# Binder Notebook: A Lysine-Edged Strand on a PepSY-like Protein

The most distinctive residue of this site is a lysine: it opens a Lys-Lys-Asp-Lys run on a strand near the target's C-terminus, just after a greasy Val-Leu pair. A binder here has to satisfy charge and oil side by side. The target is a bacterial beta-lactamase-inhibitor-like PepSY-like domain-containing protein.

Target sequence: MKKNFVFAFLFTLVVSGSAFANDPVGVSSVVKQSFEREFAGAQAISWEVVAQNSIYHAAFVYNGERLNAYFDSEGTLLATGRYVKQESLPLLAVRALQERYGNLNVVETIEFVTGSQTSYIVKLENEKIKMFVQAYGDGSTTVLKKDKKNSVAKL

Starting binder, a 94-residue helical minibinder: MSKERKKEIKKEIKKYMKEMQKAFENDDDPDPLYEAMKEYLEEALEEAEEEGDEDGAKELRQILALLEAFRYLFKNNGDFNPFLFVLLQALLLQ

In silico complex, binder last:
Amino acid sequence: MKKNFVFAFLFTLVVSGSAFANDPVGVSSVVKQSFEREFAGAQAISWEVVAQNSIYHAAFVYNGERLNAYFDSEGTLLATGRYVKQESLPLLAVRALQERYGNLNVVETIEFVTGSQTSYIVKLENEKIKMFVQAYGDGSTTVLKKDKKNSVAKL
Amino acid sequence: MSKERKKEIKKEIKKYMKEMQKAFENDDDPDPLYEAMKEYLEEALEEAEEEGDEDGAKELRQILALLEAFRYLFKNNGDFNPFLFVLLQALLLQ
């Protein structure tokens, strides 16, 4: 079943009033207006409720890049995430990752901005382990999650 | 709530977050920590509401809602969402 609502599916959910007068995801006009103000010209917009009536996530294309944005119910932009290349990380972050986790391959790097702070969420792995690490421009790092690999997936 | 009480609440929540991060690093079950943190946050939220601290209550509701969303995704999908975890930490630094 697709996450996007179709009209017949919305009918089954007893959508009151009209088919699309209210967004089935429950994203208010305040949040949508804030999104349009922040990301004018965004395309392929997909909304997700992260926490009912509190936190909303938009996934979209902006200037040819895939972005993620998080909003509260009042339309405050809480965070943005952007996929970046490993080479785009600040020099001290690159050094720290190599020094501390050089035995792992960088699989994915996301620039994550919360308020006035920028950090980089990095997925690292090799044959034995998978990790998520948060790195900063000053070279500090912290491990967010570490999983040992084996013949059976584990979570 | 007083500034001193708000500092205490944030310190305790940061302690839970640090213990939760250790659980994730060691591949331990974080659920007892979720429950303890949730109960603490709910008590703090009730306190803020009774005192008429609307800004404090709003902040605590955001933290609680995000914690519950993170827990839901982890328990139901087995999915550690690093963005939600980092966002939760960021709200605590305000």

The structures are computed, and each verdict on binding comes from a predicted score for the interface, not from a measurement.

The lysine is the target's Lys145. At the start, the binder's Phe24 and Phe80 pack against it, while the binder's Gln21 hydrogen-bonds to the target's Thr142 and to the backbone of its Val143. Helix 4 of the binder lays Phe83, Val86 and Leu87 over a greasy patch that includes the target's Tyr70, Phe112 and Ile121. On helix 3, the binder's Lys58 forms a salt bridge with the target's Glu74.

## Round 1: E25A

The binder is changed by E25A, on helix 1. What follows for predicted binding is enhancement, and the mutant becomes the running best. Glu25 rests against the target's Val143, and Ala25 still does. A small, uncharged side chain probably suits valine better than a carboxylate. Nearby, the binder's Gln62 trades a hydrogen bond to the target's Asp72 for packing on its Ile55.

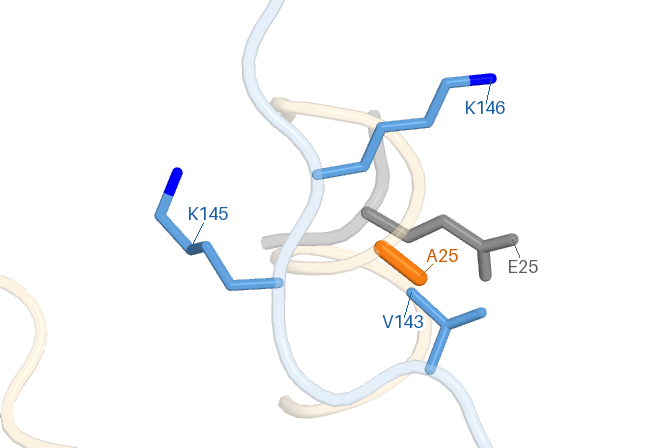
E25A, with the old side chain in gray, the new one in orange and the target's Val143, Lys145 and Lys146 in blue. Only one of the repeated predictions is pictured each time, with dashes for its possible hydrogen bonds; a bond that most other predictions lack is treated as absent in the text.

## Round 2: F80Y + N81W

Bearing the F80Y + N81W substitutions, in the loop before helix 4, the binder is predicted to bind the target far less strongly. The running best stays E25A. Phe80 covers the target's Phe132, Leu144 and Lys145; Tyr80 ends up on its Phe9 instead, while Trp81 takes a place on Lys145 that Asn81 never had. The pose shifts, and Gln21 of the binder loses its hydrogen bond to the target's Thr142. Losing the aromatic cover on that patch may be costly, but the pair does not show which mutation is responsible.

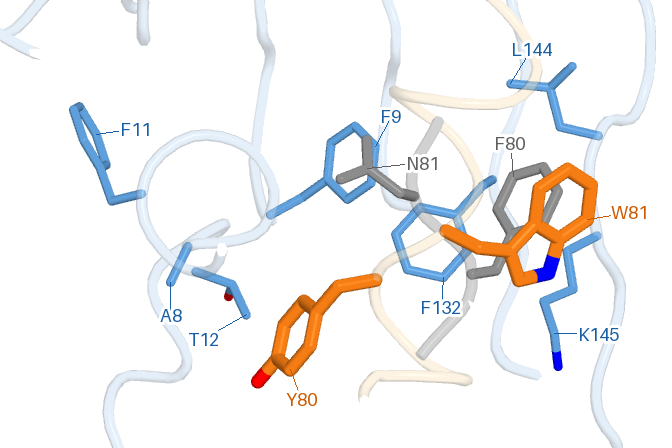
F80Y and N81W near the target's Phe9, Phe132, Leu144 and Lys145.

## Round 3: F80I

With F80I alone, the binder is expected to bind far less tightly, so the running best is unchanged. Phe80 sits on the target's Phe132, Leu144 and Lys145. For Ile80 the model offers no placement worth trusting, so its contacts cannot be read. Isoleucine is greasy but lacks the aromatic ring, which may be part of what this spot needs.

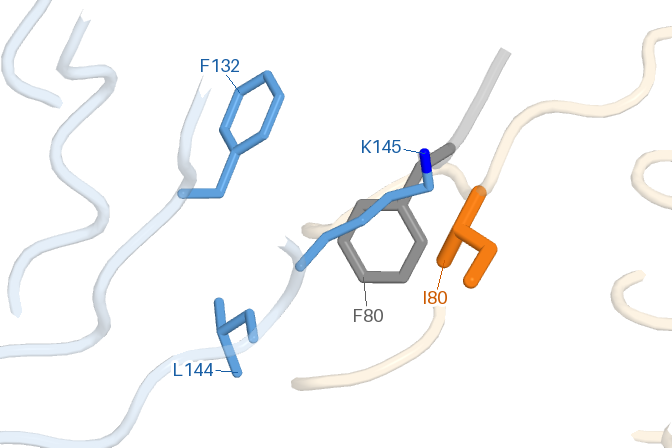
F80I beside the target's Phe132, Leu144 and Lys145.

## Round 4: L87Y

If L87Y is applied to the binder, on helix 4, predicted binding will go down, and by a wide margin. The running best holds. Leu87 packs on the target's Tyr70; Tyr87 moves to its Ile55 and Leu78. The pose shifts, costing the binder Gln21's hydrogen bond to Thr142 and Lys58's salt bridge to Glu74 on the target. The larger, more polar tyrosine probably fits poorly where leucine sat.

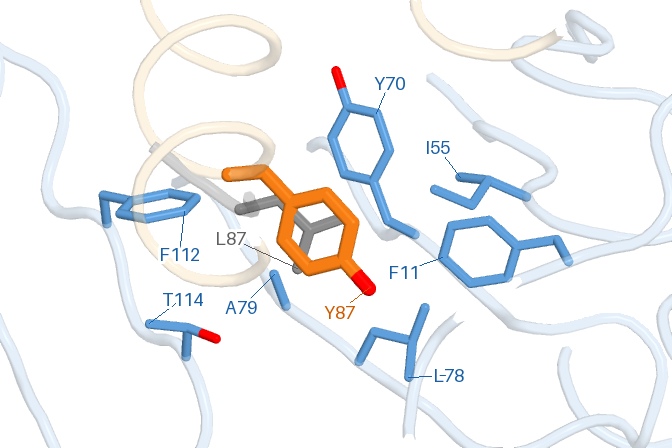
L87Y among the target's Ile55, Tyr70, Leu78 and Phe112.

## Round 5: Q62T

Q62T, on helix 3, is predicted to make little or no difference to binding, and the running best is kept. Gln62 packs on the target's Ile55, and so does Thr62. The shorter side chain keeps the one contact on record here, which fits the flat prediction.

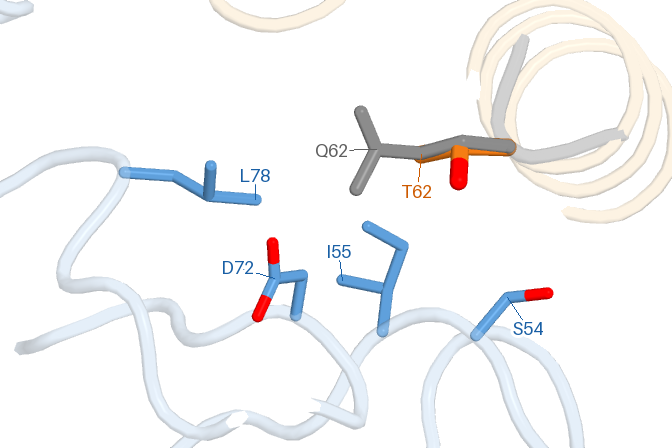
Q62T near the target's Ser54, Ile55, Asp72 and Leu78.

## Round 6: A69L

The binder is changed by A69L, on helix 3. What follows for predicted binding is severe impairment, and the running best stays put. Both Ala69 and Leu69 pack on the target's Val50. Around them, however, the binder's Leu84 leaves Val50, and its Gln21 loses the hydrogen bonds to the target's Thr142 and to the backbone of Val143. The added bulk probably crowds a close approach.

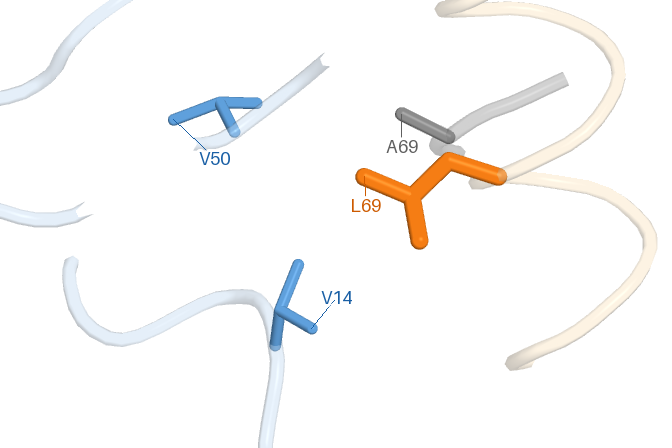
A69L against the target's Val14 and Val50.

## Round 7: V86L

Bearing the V86L substitution, on helix 4, the binder is predicted to bind the target with essentially unchanged strength. The running best keeps valine. Val86 packs on the target's Phe112, Ile121 and Gln134; Leu86 holds all three and adds Leu144. One greasy side chain replaces another, and the extra contact brings no clear predicted gain.

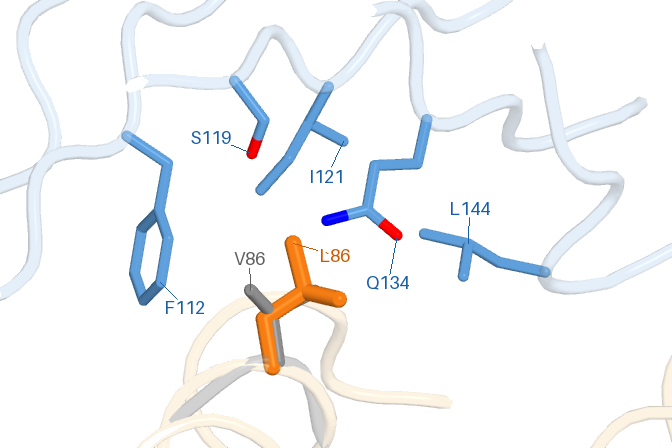
V86L with the target's Phe112, Ile121, Gln134 and Leu144.

## Round 8: D27T

With D27T, in the loop after helix 1, the binder is expected to bind far less tightly, and the running best remains. Asp27 lies near the target's Asp147, like charge facing like, so removing it might seem helpful. Instead, Thr27 has no steady contact and the pose shifts. The binder's Gln21 loses its bond to the target's Thr142, and its Gln62 comes away from Ile55. The contacts do not explain why Asp27 matters so much.

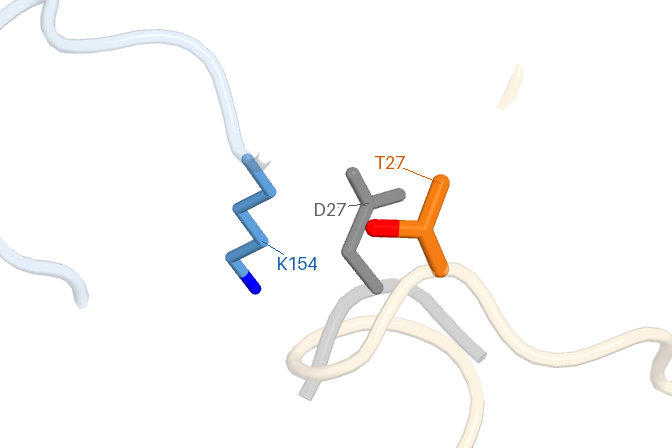
D27T, with the old binder laid onto the new pose, near the target's Lys154.

## Round 9: L93T

If L93T is applied to the binder, near the end of helix 4, predicted binding will stay about flat. The running best is unaltered. Leu93 only grazes the target's Gln117, and Thr93 makes no steady contact, so there is little to lose.

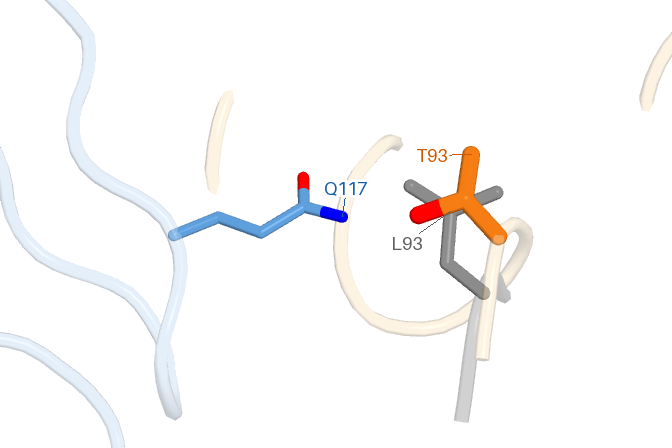
L93T near the target's Gln117.

## Round 10: N77Q

N77Q, at the far end of helix 3, is predicted to make no real difference to binding, and the running best carries on as before. Neither Asn77 nor Gln77 touches the target steadily. The two are also chemically alike, both polar amides.

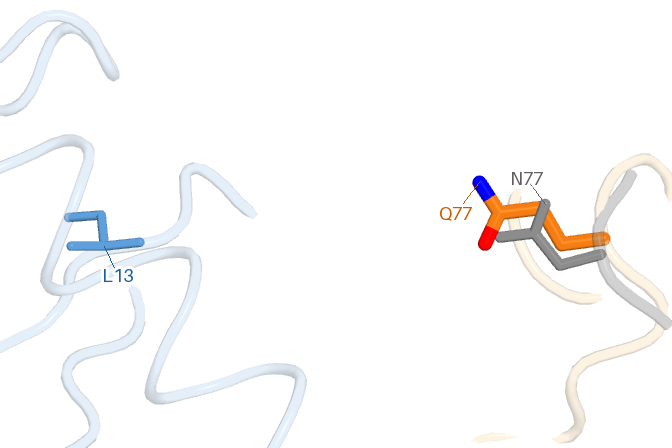
N77Q near the target's Leu13.

## Round 11: L66M + V86N

The binder is changed by L66M + V86N, on helices 3 and 4. What follows for predicted binding is impairment, so the running best stands. Leu66 lies loosely by the target's Val50, Ala51 and Ile55; Met66 packs on Ile55. Val86 packs on the target's Phe112, Ile121 and Gln134, while Asn86 keeps Phe112 and hydrogen-bonds to Gln134. The pose shifts, and the binder loses Gln21's bond to Thr142 and Lys58's salt bridge to Glu74. A polar amide on a greasy patch may be the problem, though the pair leaves this unproven.

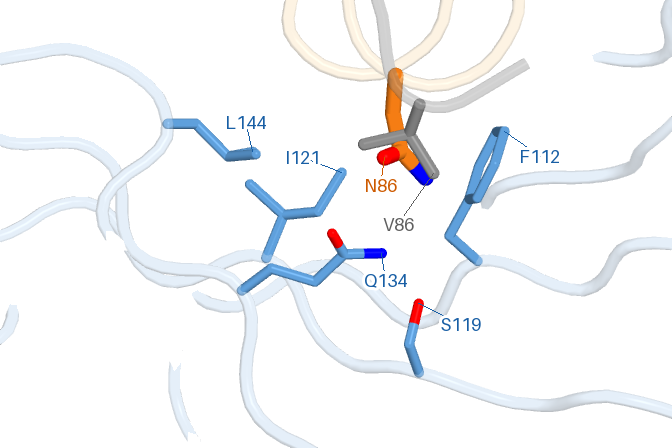
V86N among the target's Phe112, Ile121, Gln134 and Leu144.

## Round 12: L73F + V86I

Bearing the L73F + V86I substitutions, the binder is predicted to bind the target less strongly. The running best does not move. Leu73, on helix 3, has no steady contact, whereas Phe73 packs on the target's Leu13. Ile86 keeps Val86's contacts and adds the target's Leu144. Contacts are only gained, so they do not explain the drop, and neither mutation can be singled out.

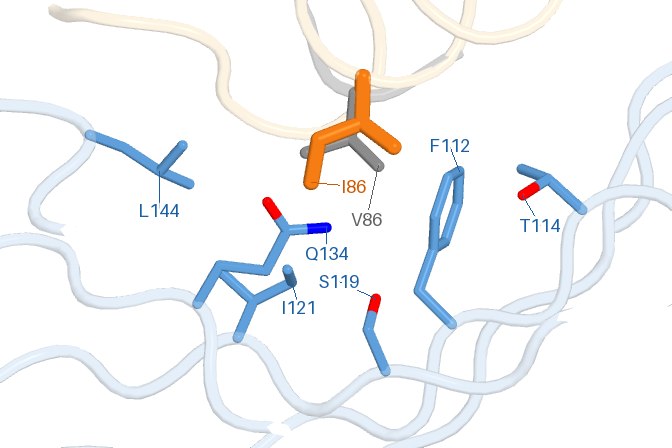
V86I beside the target's Phe112, Ile121, Gln134 and Leu144.

## Round 13: F74Y

With F74Y, on helix 3, the binder is expected to bind more tightly. The running best now carries E25A and F74Y. Phe74 packs on the target's Lys145, and Tyr74 does the same. The ring is kept and a polar hydroxyl added, which may sit more comfortably beside a charged lysine.

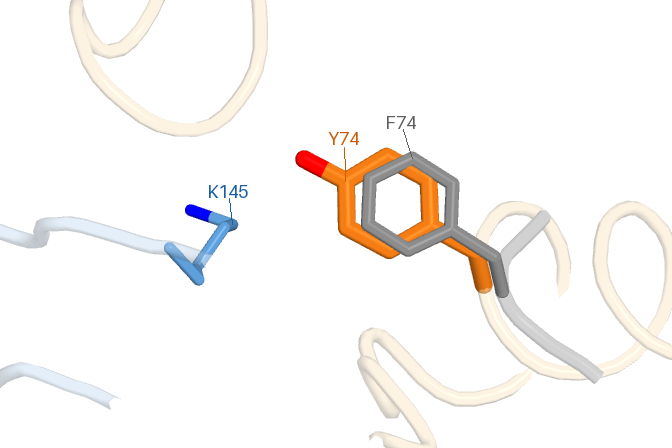
F74Y beside the target's Lys145.

## Round 14: A65N + F80Y

If A65N + F80Y is applied to the binder, predicted binding will go down steeply, and the running best is retained. Ala65, on helix 3, skims the target's Ala51 and Ser54; Asn65 skims these and Gln52. Tyr80 keeps the target's Leu144 and Lys145 but gives up Phe132. The binder's Gln21 loses its hydrogen bonds to Thr142 and to the backbone of Val143. The polar hydroxyl may suit this greasy spot poorly, but A65N could equally share the blame.

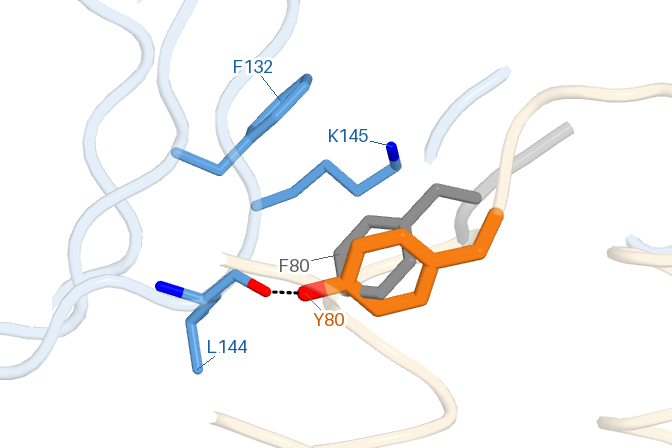
F80Y beside the target's Phe132, Leu144 and Lys145.

## Round 15: L73R + F83Q

L73R + F83Q is predicted to improve binding, and both mutations join the running best. Leu73 touches nothing steadily; Arg73 forms a salt bridge with the target's Glu48, positive to negative. Phe83, on helix 4, packs on the target's Tyr70, Ile110, Phe112 and Ile121. Gln83 keeps Ile110 and Phe112 and hydrogen-bonds to the target's Asn68, Tyr70 and Tyr83. Both changes bring plausible new contacts, but their shares of the gain cannot be separated.

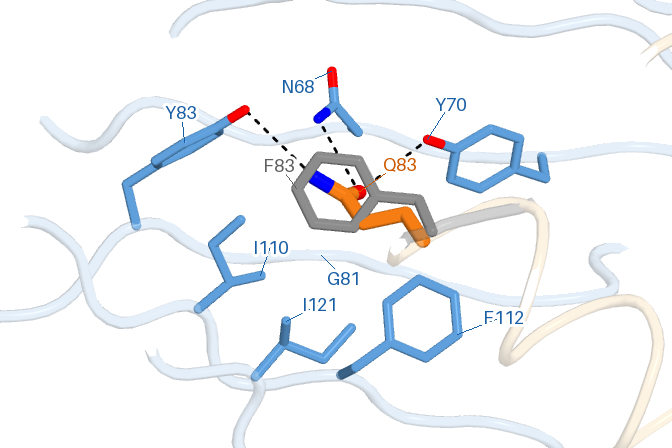
F83Q among the target's Asn68, Tyr70, Tyr83, Ile110 and Phe112.

## Round 16: Y40F

The binder is changed by Y40F, on helix 2. What follows for predicted binding is no clear net effect, and the running best keeps its tyrosine. Neither Tyr40 nor Phe40 has a steady contact with the target, so losing the hydroxyl changes nothing at the interface.

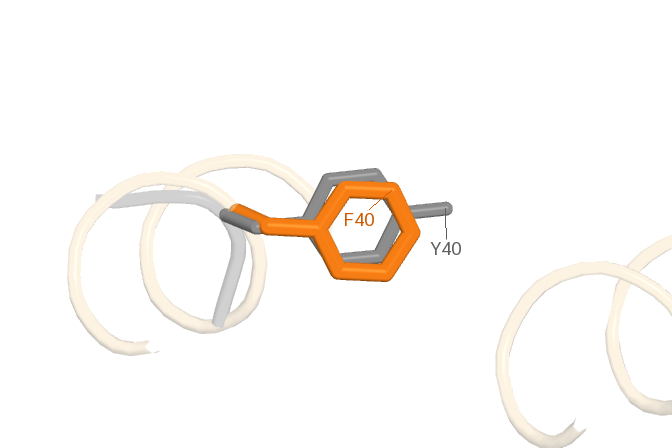
Y40F, with no target residue close enough to be drawn.

## Round 17: I13A + F24M

Bearing the I13A + F24M substitutions, both on helix 1, the binder is predicted to bind the target with much the same strength. The running best is not replaced. Position 13 has no steady contact before or after. Met24 keeps Phe24's packing on the target's Lys145 and the backbone-to-backbone hydrogen bond with its Lys146. A long, greasy methionine seems able to stand in for the ring.

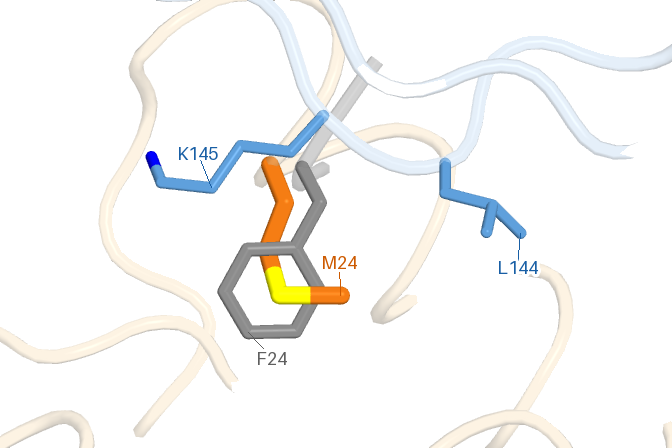
F24M near the target's Leu144 and Lys145, from the pairing with I13A.

## Round 18: F24M + L33V

With F24M + L33V, the binder is expected to bind about as tightly as before, and the running best stands. Met24 again keeps both of Phe24's contacts. Position 33, on helix 2, touches nothing steadily with either side chain. The binder's Tyr74 gains a hydrogen bond to the target's Lys145, without a clear predicted benefit.

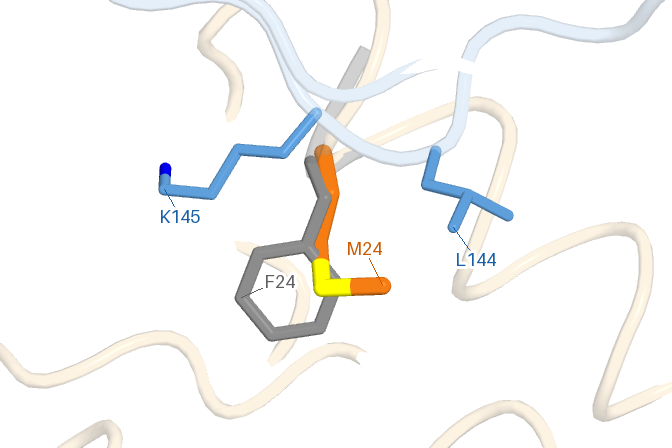
F24M near the target's Leu144 and Lys145, from the pairing with L33V.

## The Best Design

The overall best is the binder from round 15, carrying E25A, L73R, F74Y and F83Q. It is predicted to bind far more strongly than the start.

Best binder sequence: MSKERKKEIKKEIKKYMKEMQKAFANDDDPDPLYEAMKEYLEEALEEAEEEGDEDGAKELRQILALLEAFRYRYKNNGDFNPQLFVLLQALLLQ

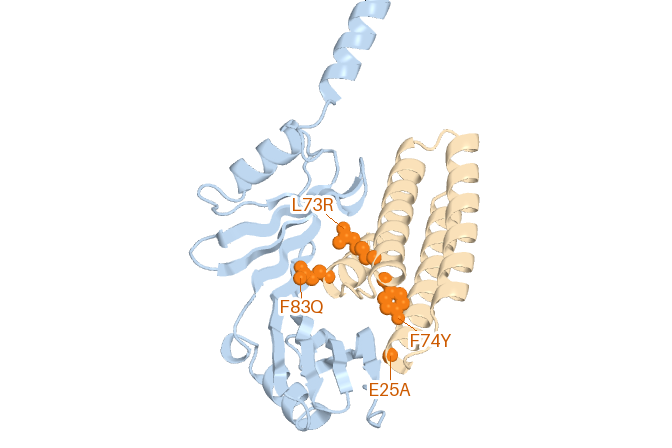
The whole complex, target in pale blue and binder in pale orange, with the side chains that differ from the start as orange spheres.

## What This Target Wants from a Binder

Along the lysine-edged strand, the predictions favor phenylalanine at binder position 80: isoleucine alone does far worse, and tyrosine does so in both of its pairings. Position 74 favors tyrosine over phenylalanine beside the target's Lys145, while position 24 accepts phenylalanine or methionine. Position 25 favors a small, uncharged alanine against Val143. Gln21's hydrogen bond to Thr142 deserves protection, since every design modelled without it is predicted to do worse, though other things change in those designs too.

Over the greasy patch, position 87 favors leucine over tyrosine. Position 86 takes valine or leucine about equally well; asparagine and isoleucine were tried only in losing pairs. Position 69 favors small alanine over leucine. Arginine at 73, facing the target's Glu48, and glutamine at 83, facing its polar and aromatic residues, are favored as a pair.

What the predictions advise against is added bulk at 69, replacing phenylalanine at 80, and replacing Asp27 with threonine, even though that aspartate's contacts look unhelpful. Positions 40, 77 and 93 have little hold on the target, and the changes tried there barely matter to the predictions.